# Tuning a minibinder against a bacterial SDR oxidoreductase

The target is a bacterial oxidoreductase of the short-chain dehydrogenase/reductase (SDR) family.

Target sequence: MSANTAIVTGAGTGIGAATAERLAGLGWNVALVGRRRDKLETVAASGSGSPGQTLVIAEDLADPAAARRVIENTRATFGRIDALVNNAATIKVMPIEDYPLDVIDLHWAVNVRAPFLLIQAALPALRERGGAIVNISSSSGTILRPGQSLYGITKSALEYLTRSLAGELAPSRIRVNALALGPVDTPIHETWATNLTEAYEWLAGQVPLGRIAKAEEVARWIELLVSPDSAWMTGACIPFDGGQTLDIS

The starting binder has three helices and 63 residues: MSEEEKRKERVLAELRDEAEEMKENGDNSDENIEIFAYIAFFFFKTVGITLDEVYAVMAILNN

In silico complex, binder last:
């Protein structure tokens, strides 16, 4: 009996790395997809001794041919695909008049088109046994933030894609869900000077649950959404934001 | 120079220094950019940094 196989995009850092490490530790084979081979290799090495195997796939998802190569290499190595985690994204913050066309095209290519093409290319494999797709969204697709109009549009589009494909793919026993994330902790703040540290503490206080999430707790929910424990969930776009999107006055 | 203007200058210096460090280190993940944007726009609201100044800081990370 072969192990379950997941593809994780944006797997070199943060949430993607934590997800890949968790799944490999649970015996999944994991294709680690991202642009920076060195970061992917570090993640693969940190999983040394895990029961699951990893495959490094260095690809730029802005390339429309990358999705097919990701699927082909994963199938050639592990023989199956059971889950796809669309975590890779890009964000550039600027006012609407400053967005050059190539930046607009890049946000579309990475944040929307790449998930679409990866799902499309994975369908033959996912239909063999059923499967699960998890799309990583952001509260920026719902809460209006200055300078994030483009990013917000792409996350709103990804959530619509989630619901649309959940309905379409349910007869094939393929589930499609999204996590819309609030702020997720990163180590960059650990060296911040006094004013920036104070603002970080303010941000944590603005979250109704009083803290910023850790990448590992997001990874636990991604694992839940690809596991049999969520078999009755499809089409859910789930706020995972400590209550940030609630209108609490 | 008023104490308000001195605080504004210190905050801008911290923001620029951090953005330059993030750029140098390749710290451009969605998580990192979203957290930094929260921080930068907080000071627009609280310290009187102008919106143009916030965008100038963010532009350091846009390449």
């Amino acid at each position: 009996m072969s192990a379950n196989t997941a593809i994780v995009t944006g797997a070199g850092t943060g949430i993607g790395a934590a997800t890949a490490e968790r799944l490999a530790g649970l015996g999944w084979n994991v294709a680690l997809v991202g642009r920076r081979r060195d970061k992917l290799e570090t993640v693969a090495a940190s999983g040394s001794g895990s029961p699951g195997q990893t495959l490094v796939i260095a690809e730029d998802l802005a390339d429309p041919a990358a999705a097919r190569r990701v699927i082909e290499n994963t199938r050639a190595t592990f023989g199956r695909i059971d889950a796809l985690v669309n975590n890779a994204a890009t964000i550039k913050v600027m006012p609407i008049e400053d967005y050059p066309l190539d930046v607009i095209d890049l946000h579309w290519a990475v944040n929307v088109r790449a998930p679409f093409l990866l799902i499309q290319a994975a369908l033959p494999a996912l239909r063999e046994r059923g499967g699960a797709i998890v799309n990583i969204s952001s509260s920026s697709g719902t809460i209006l933030r200055p300078g994030q109009s483009l990013y917000g549009i792409t996350k709103s589009a990804l959530e619509y894609l989630t619901r649309s494909l959940a309905g379409e793919l349910a007869p094939s026993r393929i589930r499609v869900n999204a996590l819309a994330l609030g702020p997720v902790d990163t180590p960059i703040h650990e060296t911040w000077a006094t004013n920036l540290t104070e603002a970080y503490e303010w941000l944590a206080g603005q979250v109704p649950l009083g803290r910023i999430a850790k990448a590992e707790e997001v990874a636990r929910w991604i694992e839940l959404l690809v596991s049999p424990d969520s078999a009755w969930m499809t089409g859910a776009c789930i706020p995972f934001d400590g209550g940030q999107t609630l209108d609490i006055s | 120079m008023s104490e308000e203007e001195k605080r504004k200058e210190r905050v801008l210096a911290e923001l620029r220094d951090e953005a330059e460090e993030m750029k140098e280190n390749g710290d451009n993940s969605d998580e990192n950019i979203e957290i930094f944007a929260y921080i930068a726009f907080f000071f627009f609201k609280t310290v009187g940094i102008t919106l143009d100044e916030v965008y100038a800081v963010m532009a350091i990370l846009n390449n």

The target's site combines a polar region (S138, S140, R145, Y151), a hydrophobic face running from W192 to L203, and loops around V93 and G147. The binder's second helix supplies much of the interface.

All structures here are computed, and each change in binding reflects a prediction model's assessment of the interface, not a measurement. Each round mutates the working design, the best so far.

## Round 1: V11A, N28T, E34D, F43H

Would you say these mutations push predicted affinity up or down? Far down, and they are discarded.

The model cannot place this binder reliably. Originally, binder E34 hydrogen-bonds to target S138 and S140, while binder V11 and F43 rest against target N195. A shorter aspartate might miss those serines, but no single mutation can be blamed.

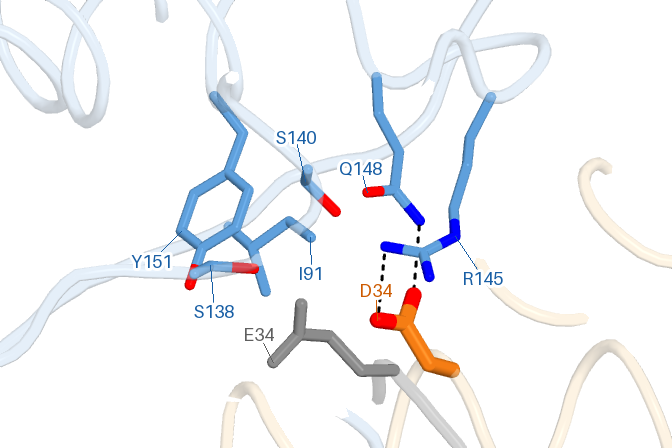
E34D near target S138, S140 and Y151, with the old side chain gray, the new one orange and target residues blue. The close-ups each come from a single predicted structure, whose polar contacts are dashed; the text counts only contacts that most of the models share.

## Round 2: D27G, F41K, F43N, M58R

If the binder carried these mutations, would modelled binding get stronger? No, it would weaken sharply, so the starting design stays.

Again no dependable placement emerges. The original residues touch target I188, P146, A199 and V93, respectively, and glycine or polar replacements may collectively suit these nonpolar partners poorly.

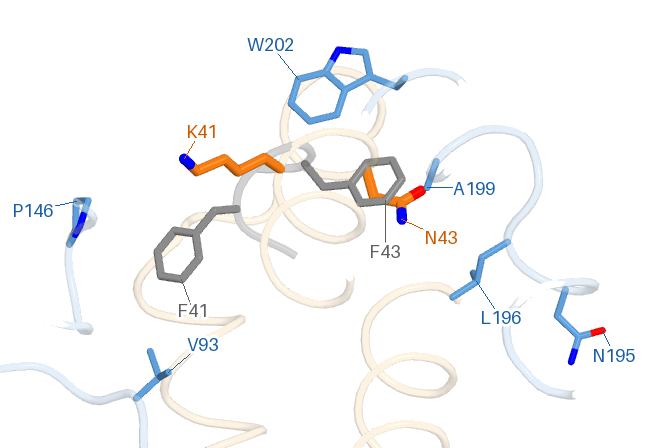
F43N and F41K with target V93, P146, N195 and A199.

## Round 3: F43H

In the model, does F43H alone tighten or loosen the complex? Neither, and it is not kept.

Histidine holds on to target A199 but loses N195, so another ring apparently suffices. F43H by itself therefore does not explain round 1.

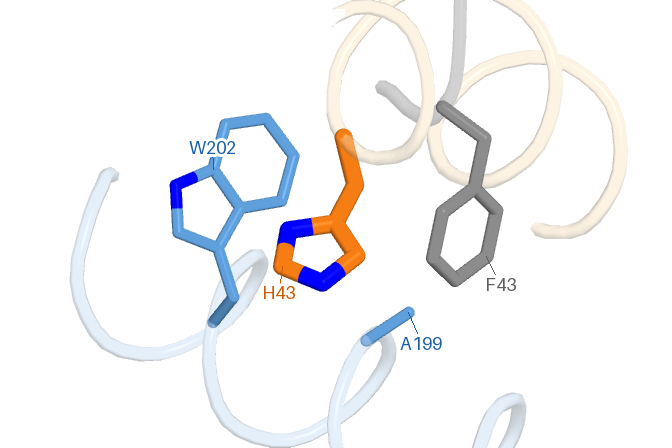
F43H beside target A199 and W202, with the old binder overlaid on the new pose.

## Round 4: V11H

Do you think V11H moves predicted affinity up or down? Neither direction, it seems, so valine remains.

Binder V11, in helix 1, leans on target N195, whereas histidine finds no lasting partner. That contact probably contributes little.

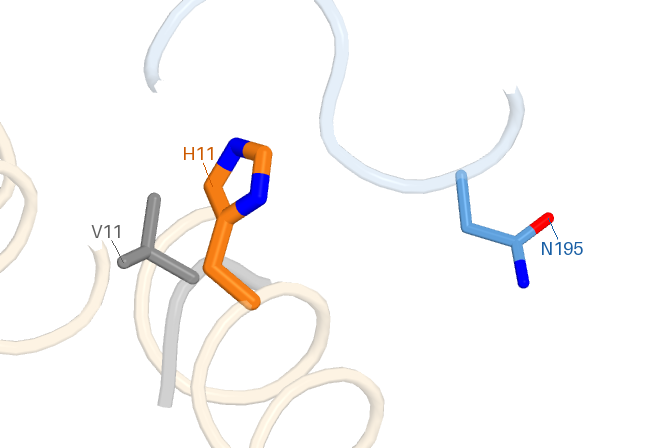
V11H beside target N195.

## Round 5: Y55R

With Y55R, would computed binding get stronger? No, it would weaken instead, and tyrosine stays.

Binder Y55, in helix 3, lies against target M94, P95 and G147 and hydrogen-bonds to the G147 backbone. Of these, arginine keeps only P95, adding a salt bridge to target E97. The charge pair seems a poor substitute for a fitted ring and its hydroxyl.

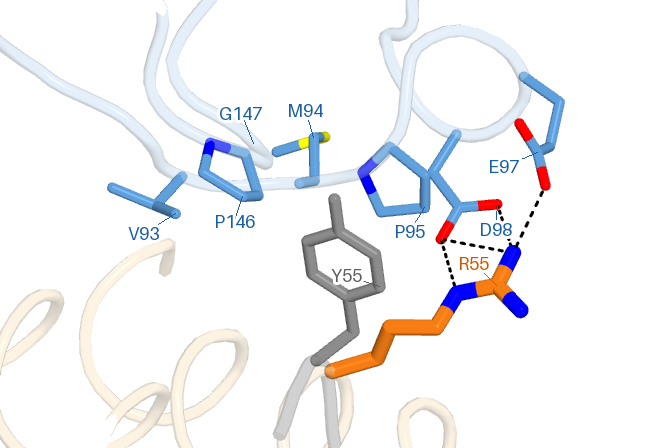
Y55R among target M94, P95, E97 and G147.

## Round 6: E14D, I33F, E34D, Y38F

Do these mutations tighten or loosen the modelled complex? They loosen it and are dropped.

Binder D14 still hydrogen-bonds to target N195, and binder F33 spreads over target I91, K92 and V93. However, E34D removes hydrogen bonds to target S138 and S140, and Y38F those to target R145 and Q244. These polar losses plausibly matter, though neither is isolated.

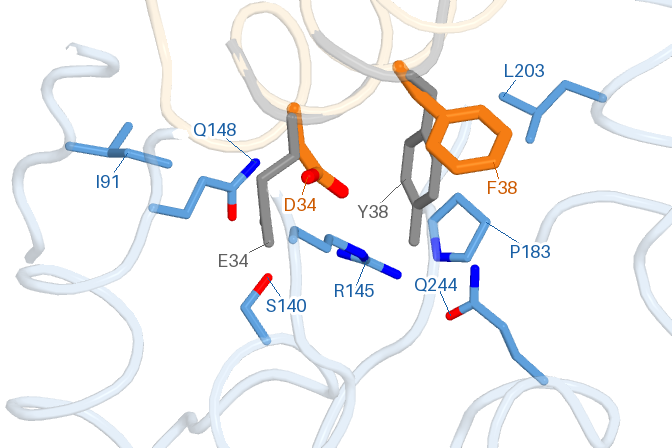
Y38F and E34D with target S140, R145, L203 and Q244.

## Round 7: F36I

Which way would you expect F36I to push predicted affinity? Neither way appreciably, so the working design stands.

In helix 2, phenylalanine only grazes target W192, while isoleucine settles against it. Meanwhile, binder R7 loses its salt bridge to target E198; the effects may be small or may cancel.

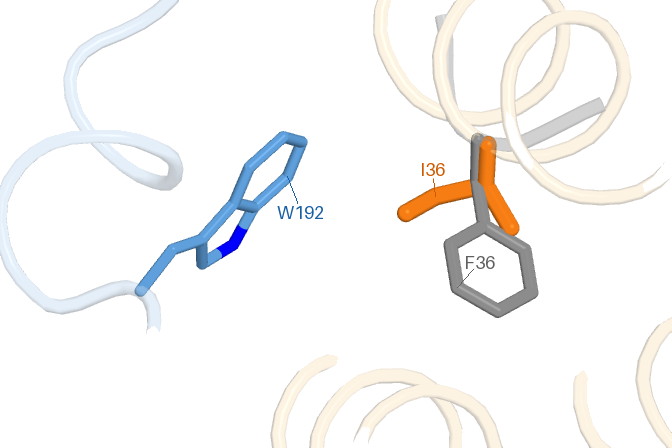
F36I beside target W192.

## Round 8: Y38K

If the binder carried Y38K, would modelled binding strengthen? No, it would stay about the same, and lysine is not adopted.

This helix 2 position keeps touching target L203, but loses hydrogen bonds to target R145 and Q244 and puts a positive charge near that arginine. The contacts do not explain why this is tolerated.

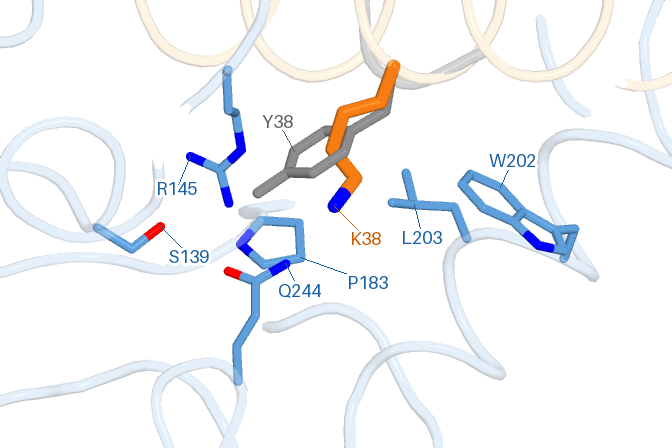
Y38K near target R145, L203 and Q244.

## Round 9: S29D

In the model, does S29D tighten or loosen the complex? It tightens it, and S29D joins the working design.

The serine, in the loop before helix 2, merely brushes target T13. Aspartate hydrogen-bonds to that threonine and forms a salt bridge with target R36, suggesting that a carboxylate anchors this loop better.

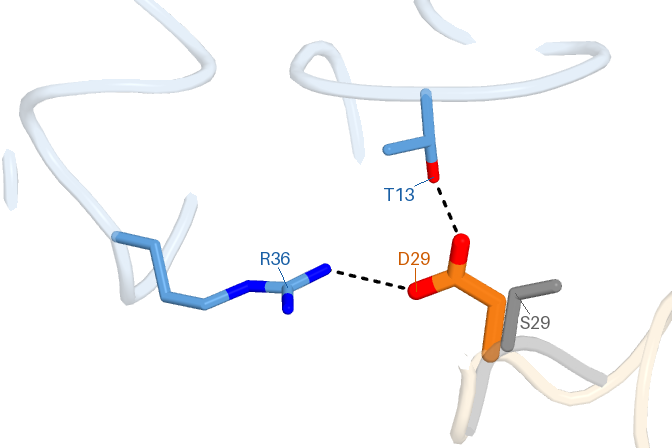
S29D with target T13 and R36.

## Round 10: F42H

In your view, does F42H send predicted affinity up or down? Apparently neither, so it is left out.

Both rings reach from helix 2 to target A199 and W202. Histidine's flat face seems adequate despite its greater polarity.

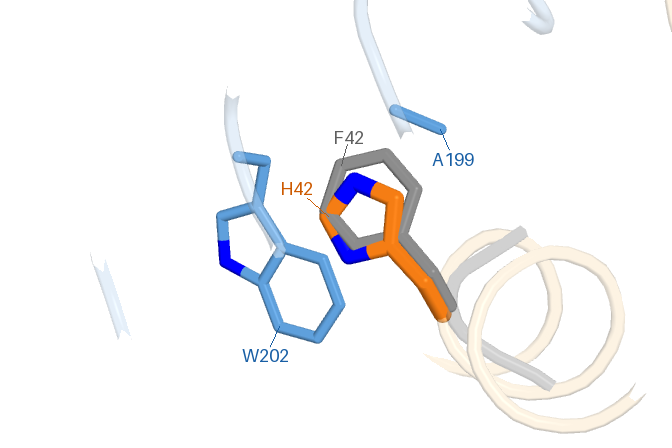
F42H beside target A199 and W202.

## Round 11: I33V

Would I33V make computed binding stronger? No, it would hardly change, and isoleucine remains.

Valine is a carbon smaller but preserves this helix 2 contact with target I91, so the extra carbon looks dispensable.

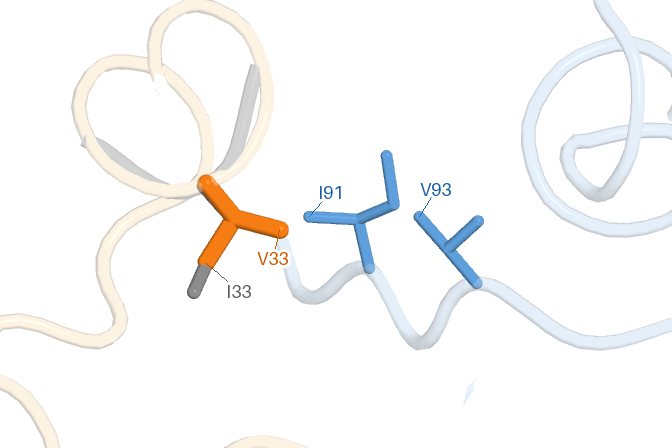
I33V near target I91 and V93.

## Round 12: F42W

Does F42W tighten or loosen the modelled complex? Neither, and the working design stays as it is.

Tryptophan meets target A199 and W202 just as phenylalanine does. There seems to be room for a larger ring, but no new partner to reward it.

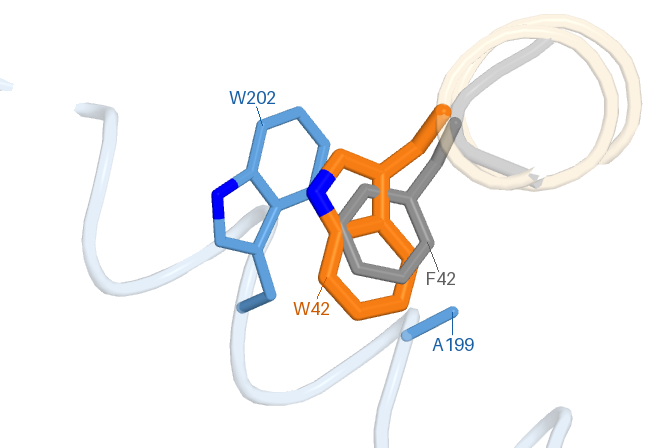
F42W beside target A199 and W202.

## Round 13: E31Q

Would you guess that E31Q raises or lowers predicted affinity? Neither, it seems, so it is set aside.

Early in helix 2, glutamine stays against target I15 but loses glutamate's hydrogen bond to that residue's backbone. Neither the bond nor the charge appears essential.

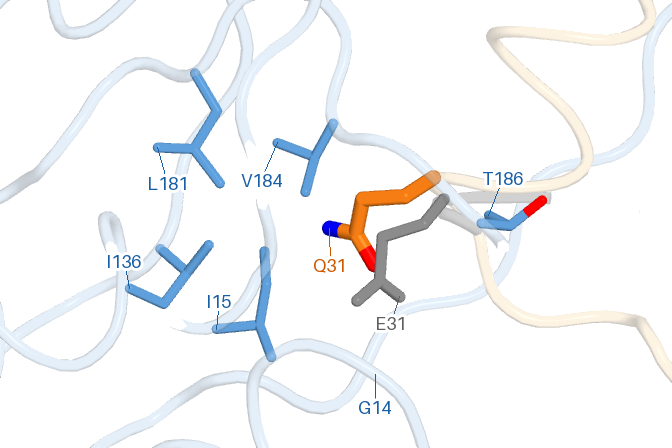
E31Q with target I15, V184 and T186.

## Round 14: E18L, I33V, I39M, F42H

If the binder carried these mutations, would modelled binding get stronger? No, it would stay about level, and none is retained.

Binder L18 still covers target W192 and L196, though without glutamate's hydrogen bond. Binder M39 keeps target W192, A199 and Y200 but loses L196 and L203, and the other two replacements keep their partners. Enough hydrophobic contact probably survives.

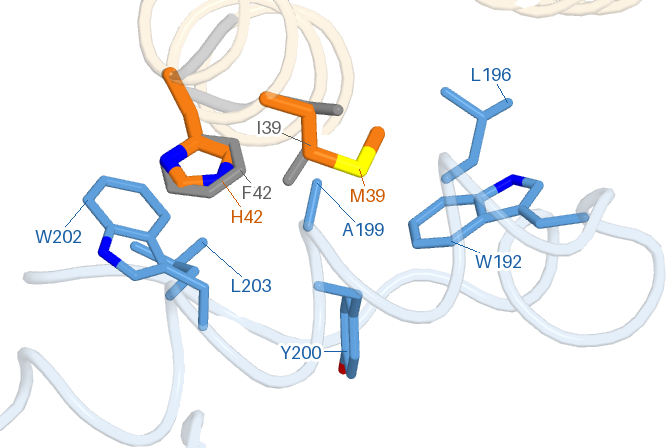
I39M and F42H with target W192, A199, Y200 and W202.

## Round 15: Y55R

With S29D in place, does Y55R tighten or loosen the modelled complex? It loosens it greatly and is rejected.

Arginine now pairs with target D98, but again gives up target M94 and G147. Salt bridges to different acids have each failed to compensate, which suggests that tyrosine's fit matters more than charge here.

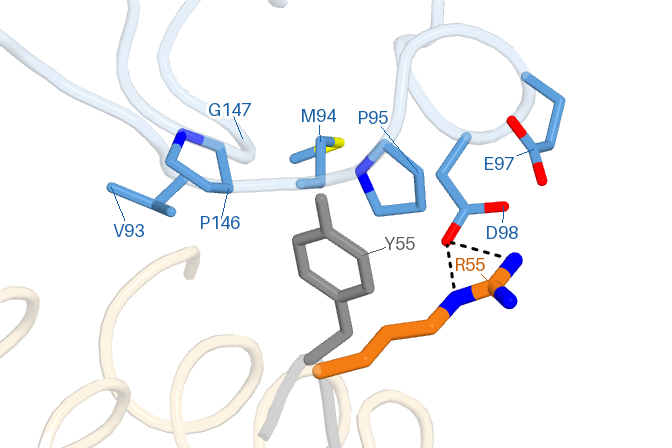
Y55R among target M94, P95, D98 and G147.

## Round 16: V11I, E31Q, Y38E, I39F

Do you expect these mutations to push predicted affinity up or down? Up, and all four enter the working design.

Binder E38 trades tyrosine's hydrogen bonds for a salt bridge with target R145, and binder F39 sets a ring against target W192, L196, A199 and Y200. Binder I11 keeps target N195, while binder Q31 adds target V184. Charge pairing and aromatic packing may both help, but the credit belongs to the group: E31Q alone changes little, as does a positive charge at binder position 38.

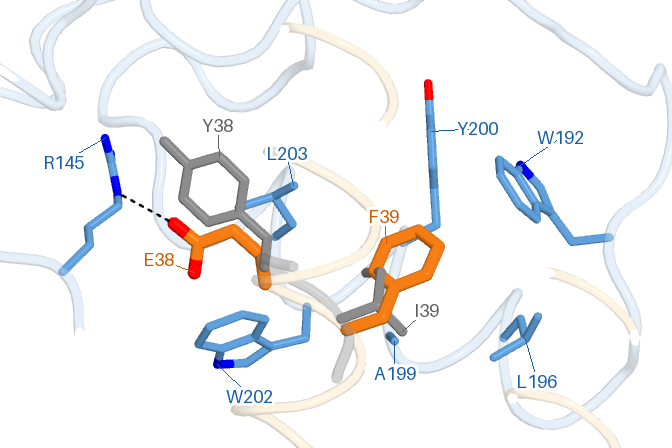
I39F and Y38E with target R145, W192, L196 and Y200.

## Round 17: L61R

With L61R, would computed binding get stronger? No, it would weaken severely, so leucine stays.

Binder L61, in helix 3, scarcely reaches target K92, and arginine finds no stable partner. In helix 1, binder I11 and E14 lose contacts with target N195 and A193. The local contacts do not explain the drop; leucine may support the binder's own fold.

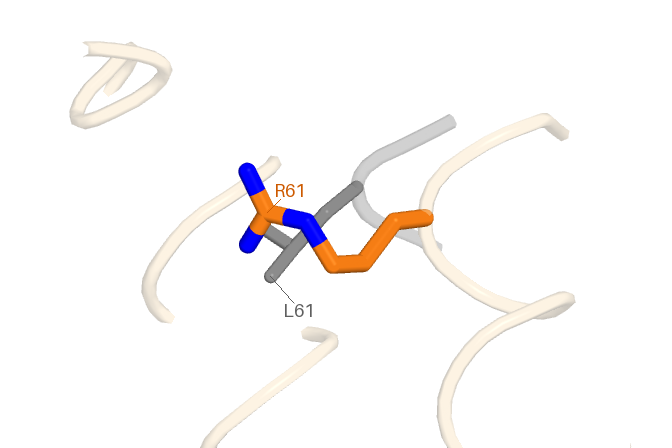
L61R, with no target residue near enough to draw.

## Round 18: E18R

In the model, does E18R tighten or loosen the complex? Neither, and glutamate remains.

In helix 1, arginine keeps target W192 but loses target L196 and the hydrogen bond to H189. New contacts from binder M22 and F36 to target W192 may compensate. The helix 1 losses of round 17 recur, so they alone are unlikely to explain that drop.

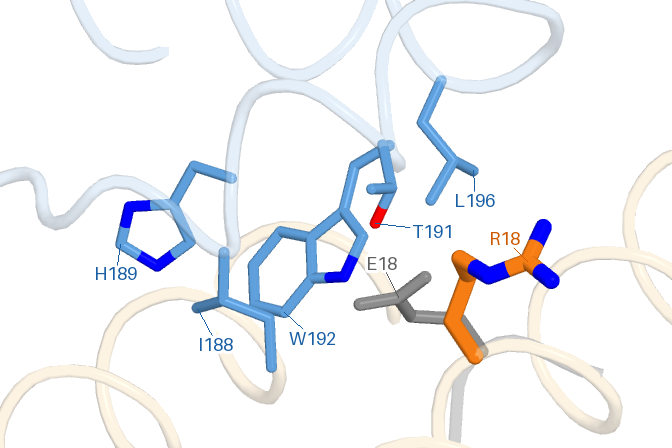
E18R near target H189, W192 and L196.

## What this target wants from a binder

The best design overall carries V11I, S29D, E31Q, Y38E and I39F. It is predicted to bind better than the start, with a confidently modelled interface.

Final sequence: MSEEEKRKERILAELRDEAEEMKENGDNDDQNIEIFAEFAFFFFKTVGITLDEVYAVMAILNN

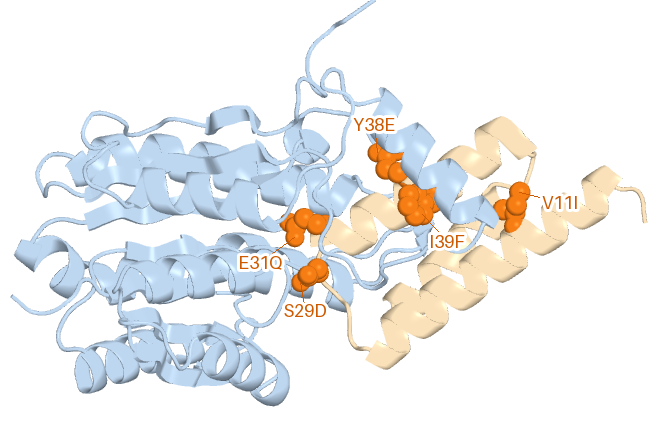
The final complex, with the target pale blue, the binder pale orange and mutated side chains as orange spheres.

The predictions favor acidic side chains in and just before helix 2: binder D29 at target T13, binder D30 at target Y151 and K155, binder E34 at target S138 and S140, and binder E38 at target R145. Of these, only D29 is individually shown to improve the prediction, and position 38 also accepts tyrosine or lysine.

They also favor hydrophobic side chains at binder positions 35 and 39, against the target's nonpolar face, and tyrosine at 55, against its loops. Binder positions 42 and 43 accept the other rings tried, and 11, 18, 31, 33 and 36 allow some variation.

The predictions argue against arginine at binder position 55 or 61 and against stripping several nonpolar contacts at once. Shortening binder E34 to aspartate also looks risky, although that evidence comes only from combined mutations.